The target was the pyocin immunity protein from Photorhabdus.

Target sequence: MTDVIAIINSLGQTAGMLVENKLIPVGKFEFAFEGSSRFSVEPEMGLTLVFDAISQVLISVQFTLINTVDDTGTYSGKMPSPFFHQMDKATVRSFMGEPDFSGGPERIPVIGLIGGFDAYTRELSDQYPNIEIRFLYQSDLRVDGLLFERLVNDD

Starting binder sequence: MKYFSGEDLDKLFELLKKKDEKLYRKVRKMYRFANTEEDFERVEEVLIYNFPELKDSVGIEGYKGSRIRRR

A model of the two together, with the target as the first chain:
């Protein structure tokens, strides 16, 4: 069983550490091509962990909640508290409050019309220290992606 | 690093889909989740690897959508 909270709190640790702690399986790392600057693993459908190829550090934990690409899947496992699979912008904001950063509806290349995003850099309680949480909205304002990344200070 | 224009991105993703549909699906997901300059550079890295002949023919002004976060 995938321990998503432990994985989220492993942001900044190496792929080797995650394997040693049995958070991800050995040997399922994917590179877009030999020599690419990042690699990934998908320990469960719709859950993508992205690593820097040089440092091997976990830089992003990504949940696909609504399938936006044919023949791909969504994450159906246990959601990290307090989130759930079917959220929309109104629900996110009622739960999280006003975002620290946000973007409105926009037409972007390749994908088309999206509903923007909300980003939260303050801790959601003490459970996710130093982690930015980003909600990606479809044009109908349902959340199609949930993203956890380590906050990076300039200094 | 330069970003491809939106029109060039549309073209390159269509070419990638025809060349390697599995890789296209992965890169499209990378693009959906992209939110830093490095994220967009990684998407373009894959496109340039697959279509190196097009590296110098894309415009210098790339897409700079509101999704890019600076820290």
């Amino acid at each position: 069983m995938t321990d998503v909270i432990a994985i989220i709190n492993s942001l900044g640790q190496t792929a080797g550490m995650l394997v040693e702690n049995k958070l991800i399986p050995v040997g399922k790392f994917e590179f877009a091509f030999e020599g690419s600057s990042r690699f990934s693993v998908e320990p469960e459908m719709g859950l993508t962990l992205v690593f820097d190829a040089i440092s091997q550090v976990l830089i992003s934990v990504q949940f696909t909640l609504i399938n936006t690409v044919d023949d791909t899947g969504t994450y159906s496992g246990k959601m990290p508290s307090p989130f759930f699979h079917q959220m929309d912008k109104a629900t996110v904001r009622s739960f999280m409050g006003e975002p620290d950063f946000s973007g409105g509806p926009e037409r972007i290349p390749v994908i088309g019309l999206i509903g923007g995003f909300d980003a939260y850099t303050r801790e959601l309680s003490d459970q996710y220290p130093n982690i930015e949480i980003r909600f990606l909205y479809q044009s109908d304002l349902r959340v199609d992606g949930l993203l956890f990344e380590r906050l990076v200070n300039d200094d | 690093m330069k970003y491809f224009s939106g029109e060039d991105l549309d073209k390159l993703f269509e070419l990638l889909k025809k060349k390697d549909e599995k890789l296209y699906r992965k890169v499209r997901k990378m693009y959906r989740f992209a939110n830093t300059e490095e994220d967009f550079e990684r998407v373009e890295e894959v496109l340039i690897y697959n279509f190196p002949e097009l590296k110098d023919s894309v415009g210098i002004e790339g897409y700079k959508g509101s999704r890019i976060r600076r820290r």

Every structure and effect described here came from computational prediction rather than measurement.

## Variant 1

We began with F33L+E38Y+V46Y+R71L, taking the starting binder as the reference. The binder's Phe33, on helix 2, lay against target Gln62, Leu136, Gly145 and Leu147. Its Glu38 grazed target Arg38, Val46 touched target Ala32 and Phe33, and Arg71 paired with target Glu132.

Predicted binding was diminished. Leu33 reached only target Gln62 and Leu147, and Leu71 had no lasting partner. Thinner coverage of the target's strands may have contributed, though four simultaneous substitutions left the cause open.

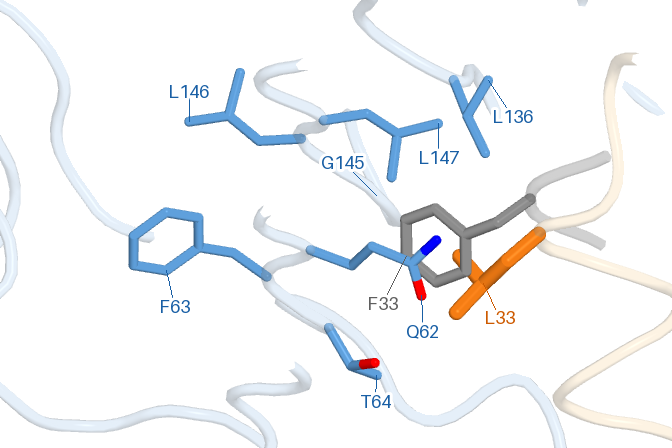
F33L is shown with the old side chain gray, the new one orange, and target residues, including Gln62, Leu136 and Leu147, blue. Only one of the repeated predictions is pictured each time, with dashes for its possible hydrogen bonds; the text counts only contacts that most of the models share.

## Variant 2

Next came D10E+F33K+N35K. Besides Phe33, this replaced the binder's Asp10, hydrogen-bonded to the backbone of target Val110, and Asn35, hydrogen-bonded to target Glu149.

This binder was expected to bind far less avidly than the reference, and its pose shifted. Glu10 kept the backbone bond. Lys35 paired with target Glu132 and Glu149 but sat near target Arg134, while Lys33 hydrogen-bonded to target Gln62 and Thr64. A charge probably suited that partly hydrophobic patch poorly.

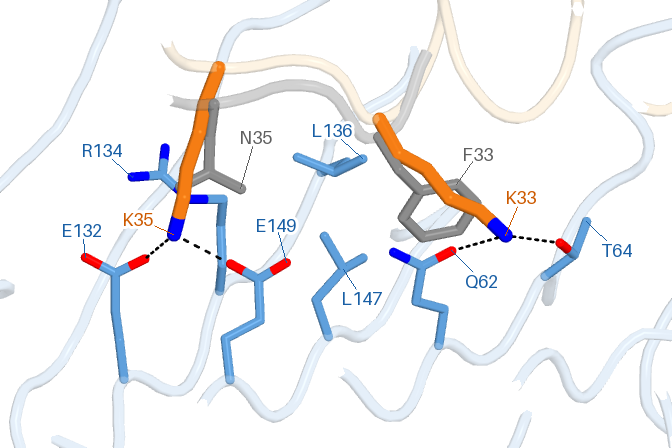
F33K and N35K are shown with target Gln62, Thr64, Glu132, Arg134 and Glu149.

## Variant 3

R25K+Y31R+F33P altered three positions on helix 2: Phe33 again, Arg25, which rested on target Val69, Asp71 and Thr72, and Tyr31, which lay against target Val110 and Ile111.

In the prediction, binding deteriorated sharply. Lys25 paired with target Asp71 and Arg31 bonded to the backbone of target Pro109, but Pro33 offered only a backbone bond to target Arg134. Proline abandoned the phenyl ring's packing and may also have strained the helix end.

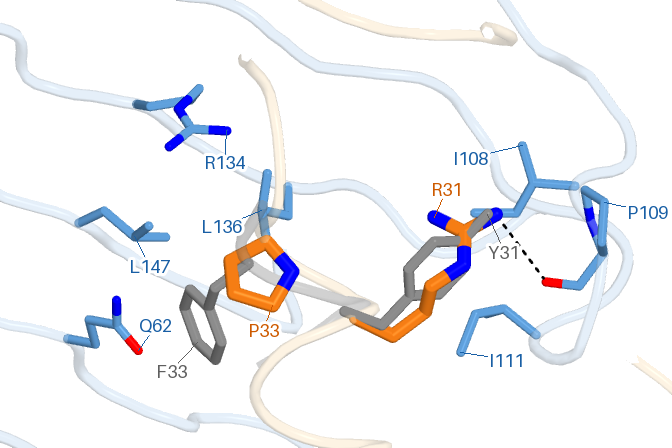
F33P and Y31R are shown with target Gln62, Pro109, Ile111, Arg134 and Leu147.

## Variant 4

We then examined R28H+E45N+V46I. The binder's Arg28 bonded to the backbone of target Thr68 and touched target Val69 and Val110. On helix 3, Glu45 bonded to target Ser37, and both it and Val46 touched target Phe33.

Predicted binding was enhanced, and this variant became the reference. His28 settled against target Val69 and Ile111, Ile46 met target Phe31 and Phe33, and Asn45 had no steady contact. Better hydrophobic fit may have outweighed the lost hydrogen bonds, but no single substitution could be credited.

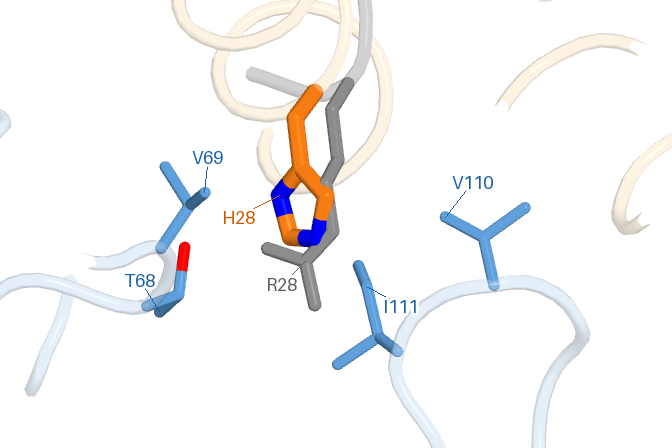
R28H is shown with target Thr68, Val69, Val110 and Ile111.

## Variant 5

F33M+S66A+R67E changed Phe33 and two residues in the binder's tail. Ser66 hydrogen-bonded to target Glu106, while Arg67 touched target Ile108 and bonded through its backbone to target Arg134.

This binder was predicted to bind about as avidly as the reference, which we kept. Ala66 and Glu67 lost their contacts, suggesting these were dispensable. Met33 covered target Gln62, Thr64, Gly145 and Leu147, so a long, flexible nonpolar chain apparently could stand in for the ring.

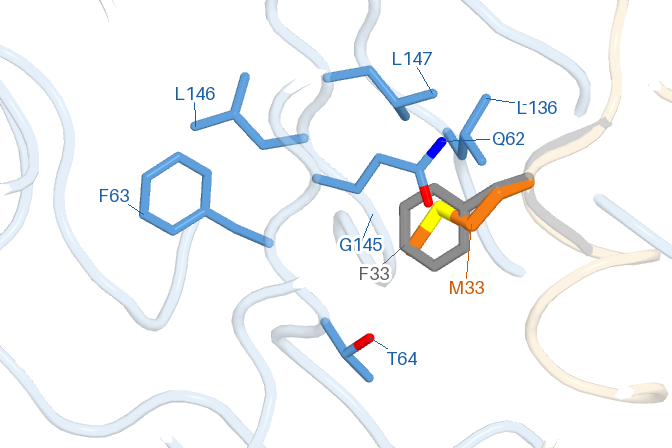
F33M is shown with target Gln62, Thr64, Leu136, Gly145 and Leu147.

## Variant 6

In Y24G+R25Q+E38Y, the outgoing Tyr24 and Arg25 both touched target Val69, and Glu38 lay against target Arg38.

Modelled binding deteriorated. Gln25 kept its packing and added a bond to the backbone of target Asp70, and Tyr38 still met target Arg38. Gly24 touched nothing consistently. Glycine removed cover from the valine and tends to loosen helices, making it a plausible cause.

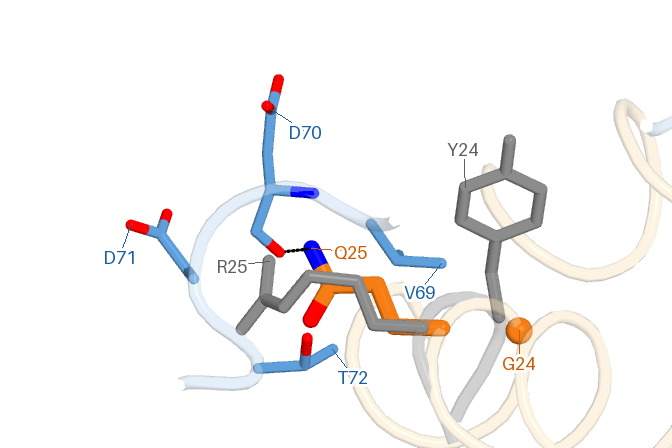
R25Q and Y24G are shown with target Val69, Asp70, Asp71 and Thr72.

## Variant 7

We turned to L9R+L23P+R32Q. The binder's Leu9 touched target Pro109, and Leu23 touched target Phe31. Its Arg32 lay along target Thr68, Ile111 and Leu136, bonded to the backbone of target Tyr137, and formed a salt bridge with target Asp144.

Predicted binding was greatly diminished. Arg9 still reached target Pro109. Gln32 hydrogen-bonded to target Thr68 and Asp144, but lost the charge pairing and much of the packing. That probably mattered, although Pro23 could also have distorted helix 2.

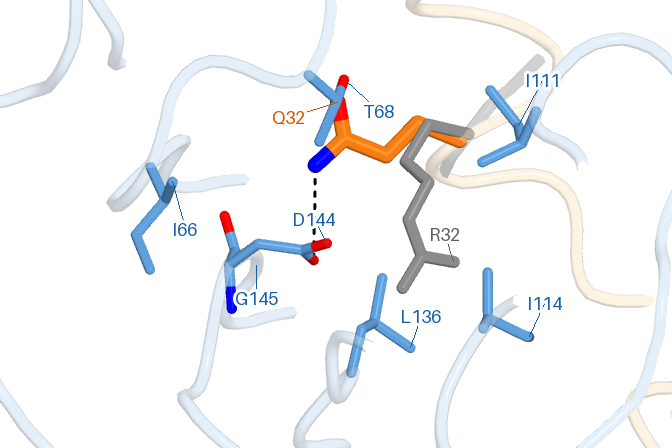
R32Q is shown with target Thr68, Ile111, Leu136 and Asp144.

## Variant 8

F13K+Y31H+E38D+R42Q replaced two aromatics, Phe13 and Tyr31, that flanked target Val110. It also changed Glu38 and Arg42, both against target Arg38, with the latter bonded to target Ser40.

We would expect this binder to bind much less avidly than the reference. Lys13 still touched target Val110, but His31 kept only target Ile111, and Asp38 made little contact. Gln42 bonded to target Ser36 and Ser37. Any benefit there was perhaps outweighed by losing aromatic cover over the hydrophobic loop.

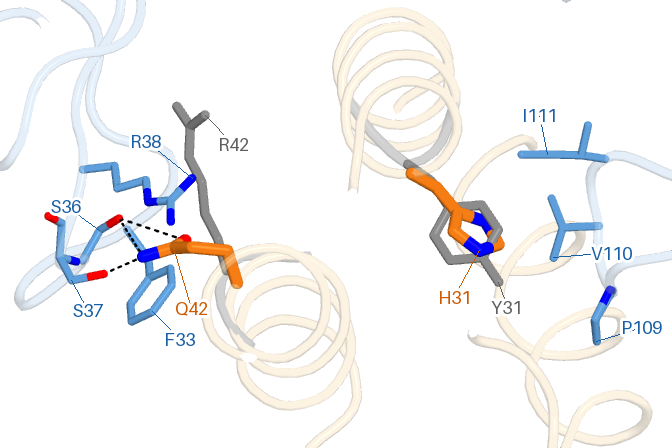
R42Q and Y31H are shown with target Ser36, Ser37, Arg38, Val110 and Ile111.

## Variant 9

Y24R+V27A+R32K revisited Arg32, the partner of target Asp144, along with Tyr24 on target Val69 and Val27 at the edge of target Phe31.

Computed binding deteriorated greatly. Arg24 only brushed the target, and Ala27 lost touch. Lys32 preserved the salt bridge but no longer reached target Thr68, Ile111 or Tyr137. Positive charge alone seemed insufficient, with arginine's reach and flat guanidinium group possibly counting too.

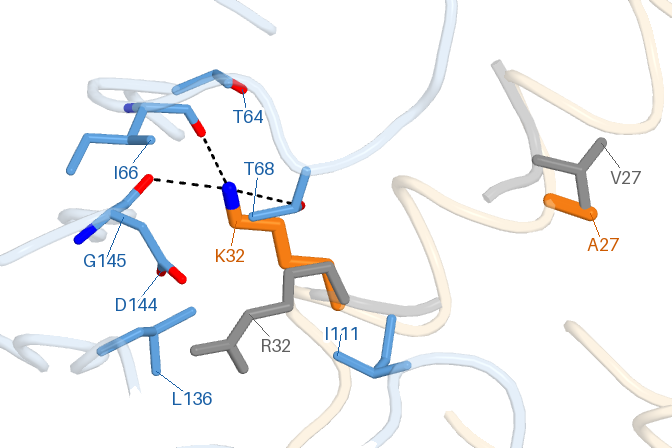
R32K and V27A are shown with target Thr68, Ile111, Leu136 and Asp144.

## Variant 10

Next was V27P+K29G+R67M+R69Y. The binder's Val27 grazed target Phe31, Lys29 paired with target Glu42, Arg67 touched target Ile108, and Arg69 paired with target Glu132 and Glu149.

Predicted binding was severely diminished. No reliable pose emerged, so the new contacts could not be read. Proline and glycine close together may have destabilized helix 2, and the substitutions also removed charges that had complemented the target's glutamates.

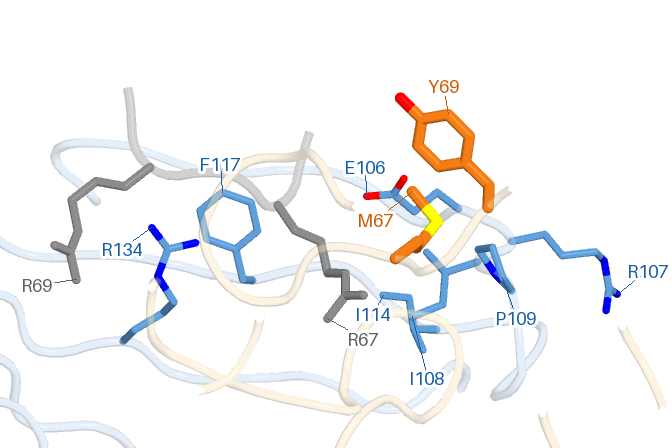
R69Y and R67M, laid onto the reference's pose, are shown with target Glu106, Ile108, Phe117 and Arg134.

## Variant 11

V27P+F33Y+I46L+R70Y changed Phe33, on the target's strands, and Ile46, against target Phe31 and Phe33. The outgoing Val27 and Arg70 only skimmed the target.

This binder was expected to bind less avidly than the reference. Tyr33 retained most of the packing and hydrogen-bonded to target Thr64, while Leu46 touched target Ala32 and Phe33. Pro27 and Tyr70 had no lasting partners. The contacts explained little, and proline within the helix was one suspect.

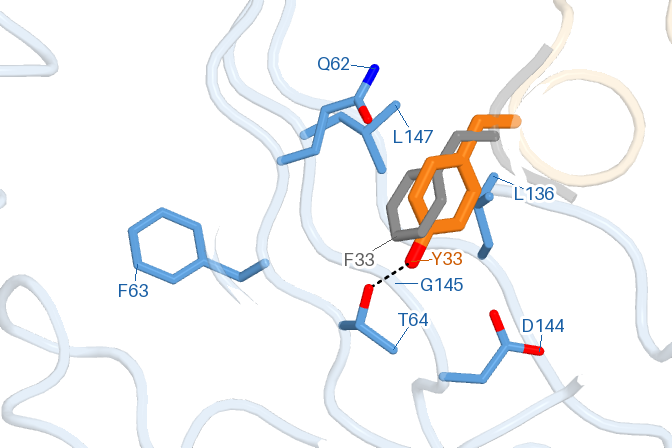
F33Y is shown with target Gln62, Thr64, Leu136, Gly145 and Leu147.

## Variant 12

In K26H+K29A+R42N+I46V, the outgoing Lys26 and Lys29 formed salt bridges with target Glu30 and Glu42, respectively. The binder's Arg42 lay against target Arg38, and Ile46 against target Phe31 and Phe33.

Predicted binding persisted essentially unchanged, and the reference stayed. Both salt bridges disappeared, but His26 met target Phe31 and Phe33, Val46 touched target Ser36, and Asn42 bonded to target Ser36 and Ser37. Either the bridges mattered little or the new contacts compensated.

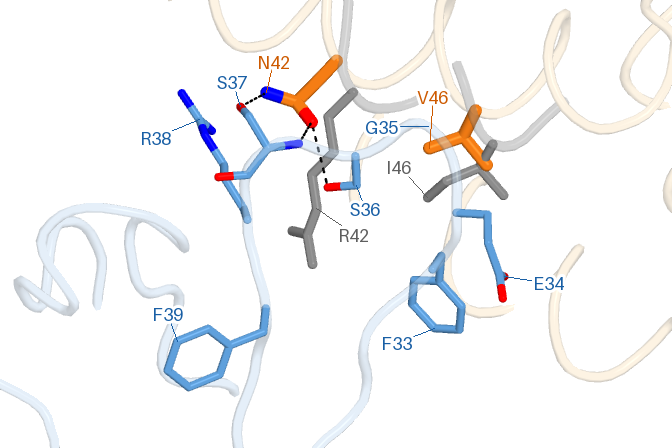
R42N and I46V are shown with target Phe33, Ser36, Ser37 and Arg38.

## Variant 13

R25H+R32I+F33L replaced Arg25, on target Val69 and Thr72, together with the neighboring pair Arg32 and Phe33, which both touched target Leu136.

Modelled binding was greatly diminished, and the pose moved. His25 still met target Val69, but Ile32 touched only target Ile111, and Leu33 only target Gln62. The smaller side chains probably left the binder poorly anchored to the strands.

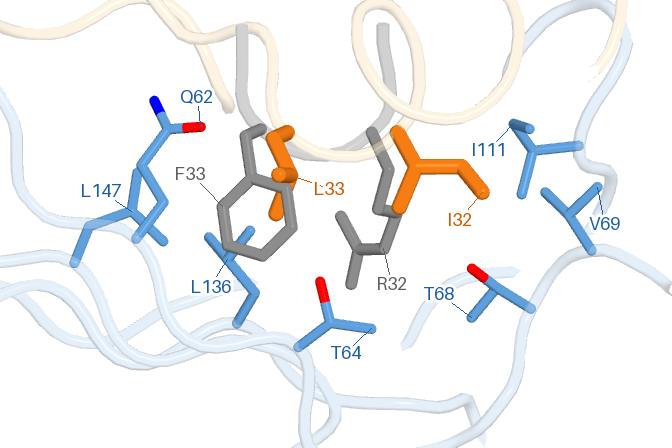
F33L and R32I are shown with target Gln62, Thr68, Ile111, Leu136 and Leu147.

## Variant 14

We next considered F13Y+I46S+R69Q. The binder's Phe13 touched target Val110, Ile46 met target Phe31 and Phe33, and Arg69 paired with target Glu132 and Glu149.

This binder was predicted to bind far less avidly than the reference. Tyr13 kept its contact, Ser46 retained only target Phe33, and Gln69 moved to target Phe117. Losing the tail's salt bridges, placing a small polar residue beside aromatic rings, or both could have been responsible.

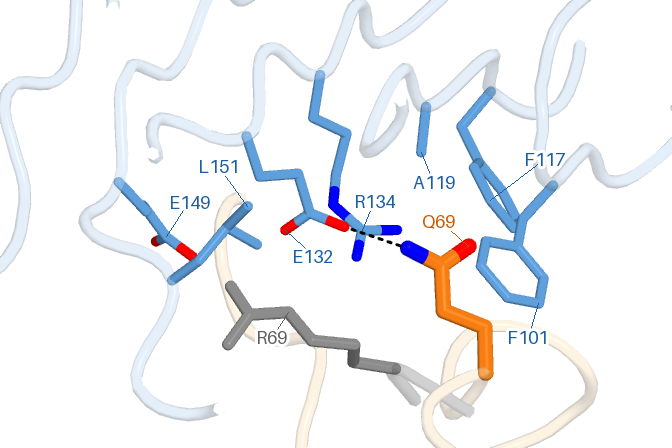
R69Q is shown with target Phe117, Glu132, Arg134 and Glu149.

## Variant 15

L9I+D10E+K29I+R32H changed Leu9 and Asp10, beside target Pro109 and Val110, as well as Lys29 and Arg32, the partners of target Glu42 and Asp144.

In the model, binding deteriorated. Ile9 and Glu10 preserved their contacts, while Ile29 only grazed the target. His32 hydrogen-bonded to target Asp144 but lost the salt bridge and no longer reached target Ile111 or Tyr137. Since an earlier variant had tolerated losing Lys29, position 32 seemed the likelier cause.

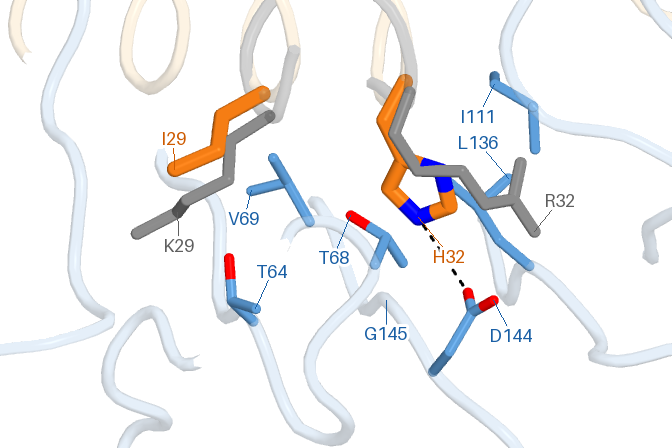
R32H and K29I are shown with target Thr64, Thr68, Ile111, Leu136 and Asp144.

## Variant 16

In K26Y+V27L+S66T, the outgoing Lys26 paired with target Glu30 and touched target Phe31, which Val27 also brushed. The binder's Ser66 bonded to target Glu106.

Predicted binding was diminished. Thr66 kept a bond to target Glu106, but Leu27 had no steady contact and Tyr26 only skimmed target Ser40. Unlike histidine earlier, tyrosine found no replacement packing, which may explain the difference.

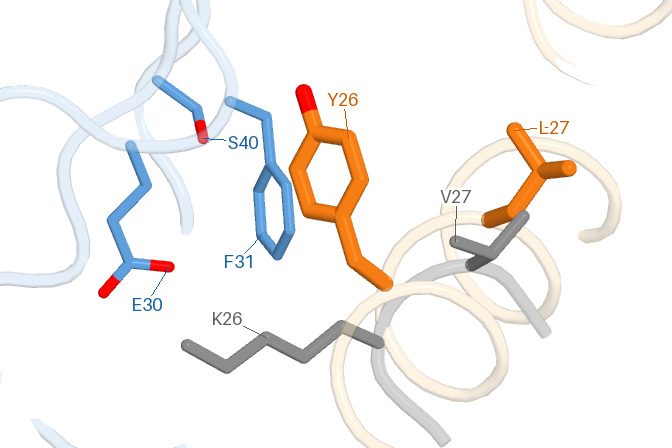
K26Y and V27L are shown with target Glu30, Phe31 and Ser40.

## Variant 17

We then examined R42E+S57K+Y63F+G65P. The binder's Arg42 lay against target Arg38 and bonded to target Ser40. Its Ser57, on helix 4, had no steady contact, while Tyr63 and Gly65 only grazed target Glu106.

This binder was expected to bind more avidly than the reference, and it took over that role. Glu42 hydrogen-bonded to target Ser36 and Ser37 and lay against target Arg38, where a negative charge plausibly fit better than a positive one. The other new residues made no lasting contacts, but could have acted through the binder's conformation, so Glu42 could not take sole credit.

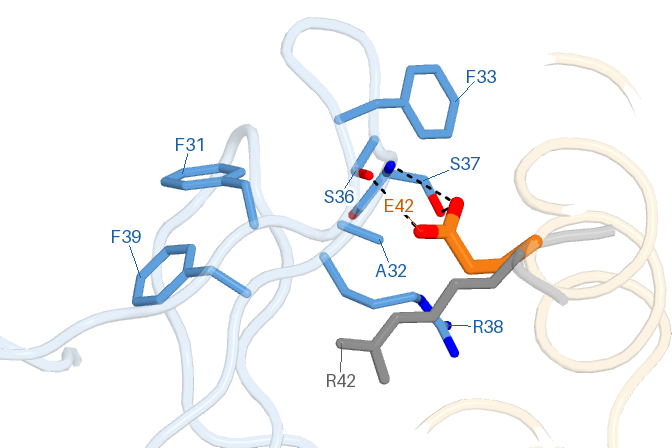
R42E is shown with target Phe33, Ser36, Ser37 and Arg38.

## Variant 18

R32D+D39G+E42D+R71Q replaced the binder's Arg32 and Asp39, which paired with target Asp144 and Arg38, respectively. It also changed Glu42, bonded to target Ser36 and Ser37, and the peripheral Arg71.

Computed binding deteriorated. Asp32 bonded to target Thr68 but could not pair with another aspartate, and Gly39 lost its salt bridge. The shorter Asp42 reached only target Ser37, while Gln71 stayed peripheral. Poorer charge matching was a likely cause.

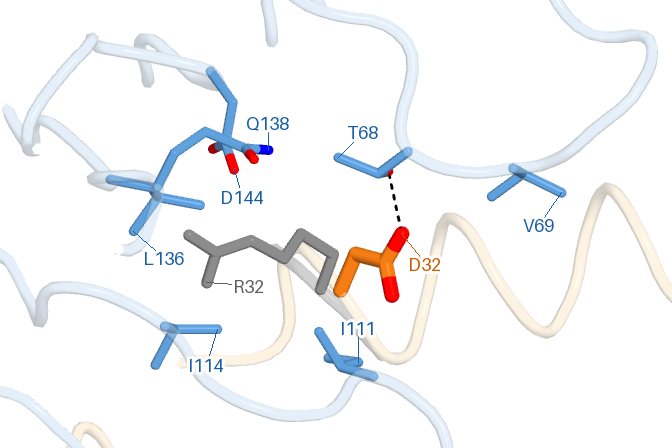
R32D is shown with target Thr68, Ile111, Leu136 and Asp144.

## What the predictions favored

The best design overall was variant 17, which carried R28H+E45N+V46I and R42E+S57K+Y63F+G65P. It was predicted to bind better than the starting binder, with a confidently modelled interface.

Final binder sequence: MKYFSGEDLDKLFELLKKKDEKLYRKVHKMYRFANTEEDFEEVENILIYNFPELKDKVGIEGFKPSRIRRR

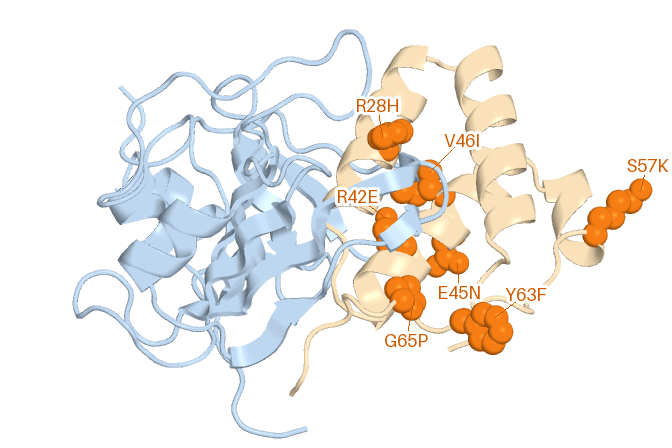
The final complex is shown with the target pale blue, the binder pale orange, and side chains that differ from the start as orange spheres.

Because substitutions always came in groups, these preferences remained inferences. The predictions favored a binder centered on helix 2, with arginine at position 32 reaching across target Ile111 and Leu136 to Asp144. Every variant replacing it fared worse, even with lysine. Position 33 suited a large nonpolar side chain over target Gln62, Gly145 and Leu147: phenylalanine, or possibly methionine.

Around that center, the predictions favored aromatics at binder positions 13 and 31 against target Val110, with Tyr24 and His28 covering target Val69. On helix 3, they favored a hydrophobic residue at 46 near target Phe33, glutamate at 42 beside target Ser36, Ser37 and Arg38, and Asp39 paired with that arginine. In the tail, they favored keeping Arg69 by target Glu132 and Glu149, whereas the contacts of binder Ser66 and Arg67 appeared expendable.

The changes to avoid, on these predictions, were proline or glycine within helix 2, any replacement of Arg32, a smaller or charged residue at 33, and polar substitutes for the binder's hydrophobic contacts.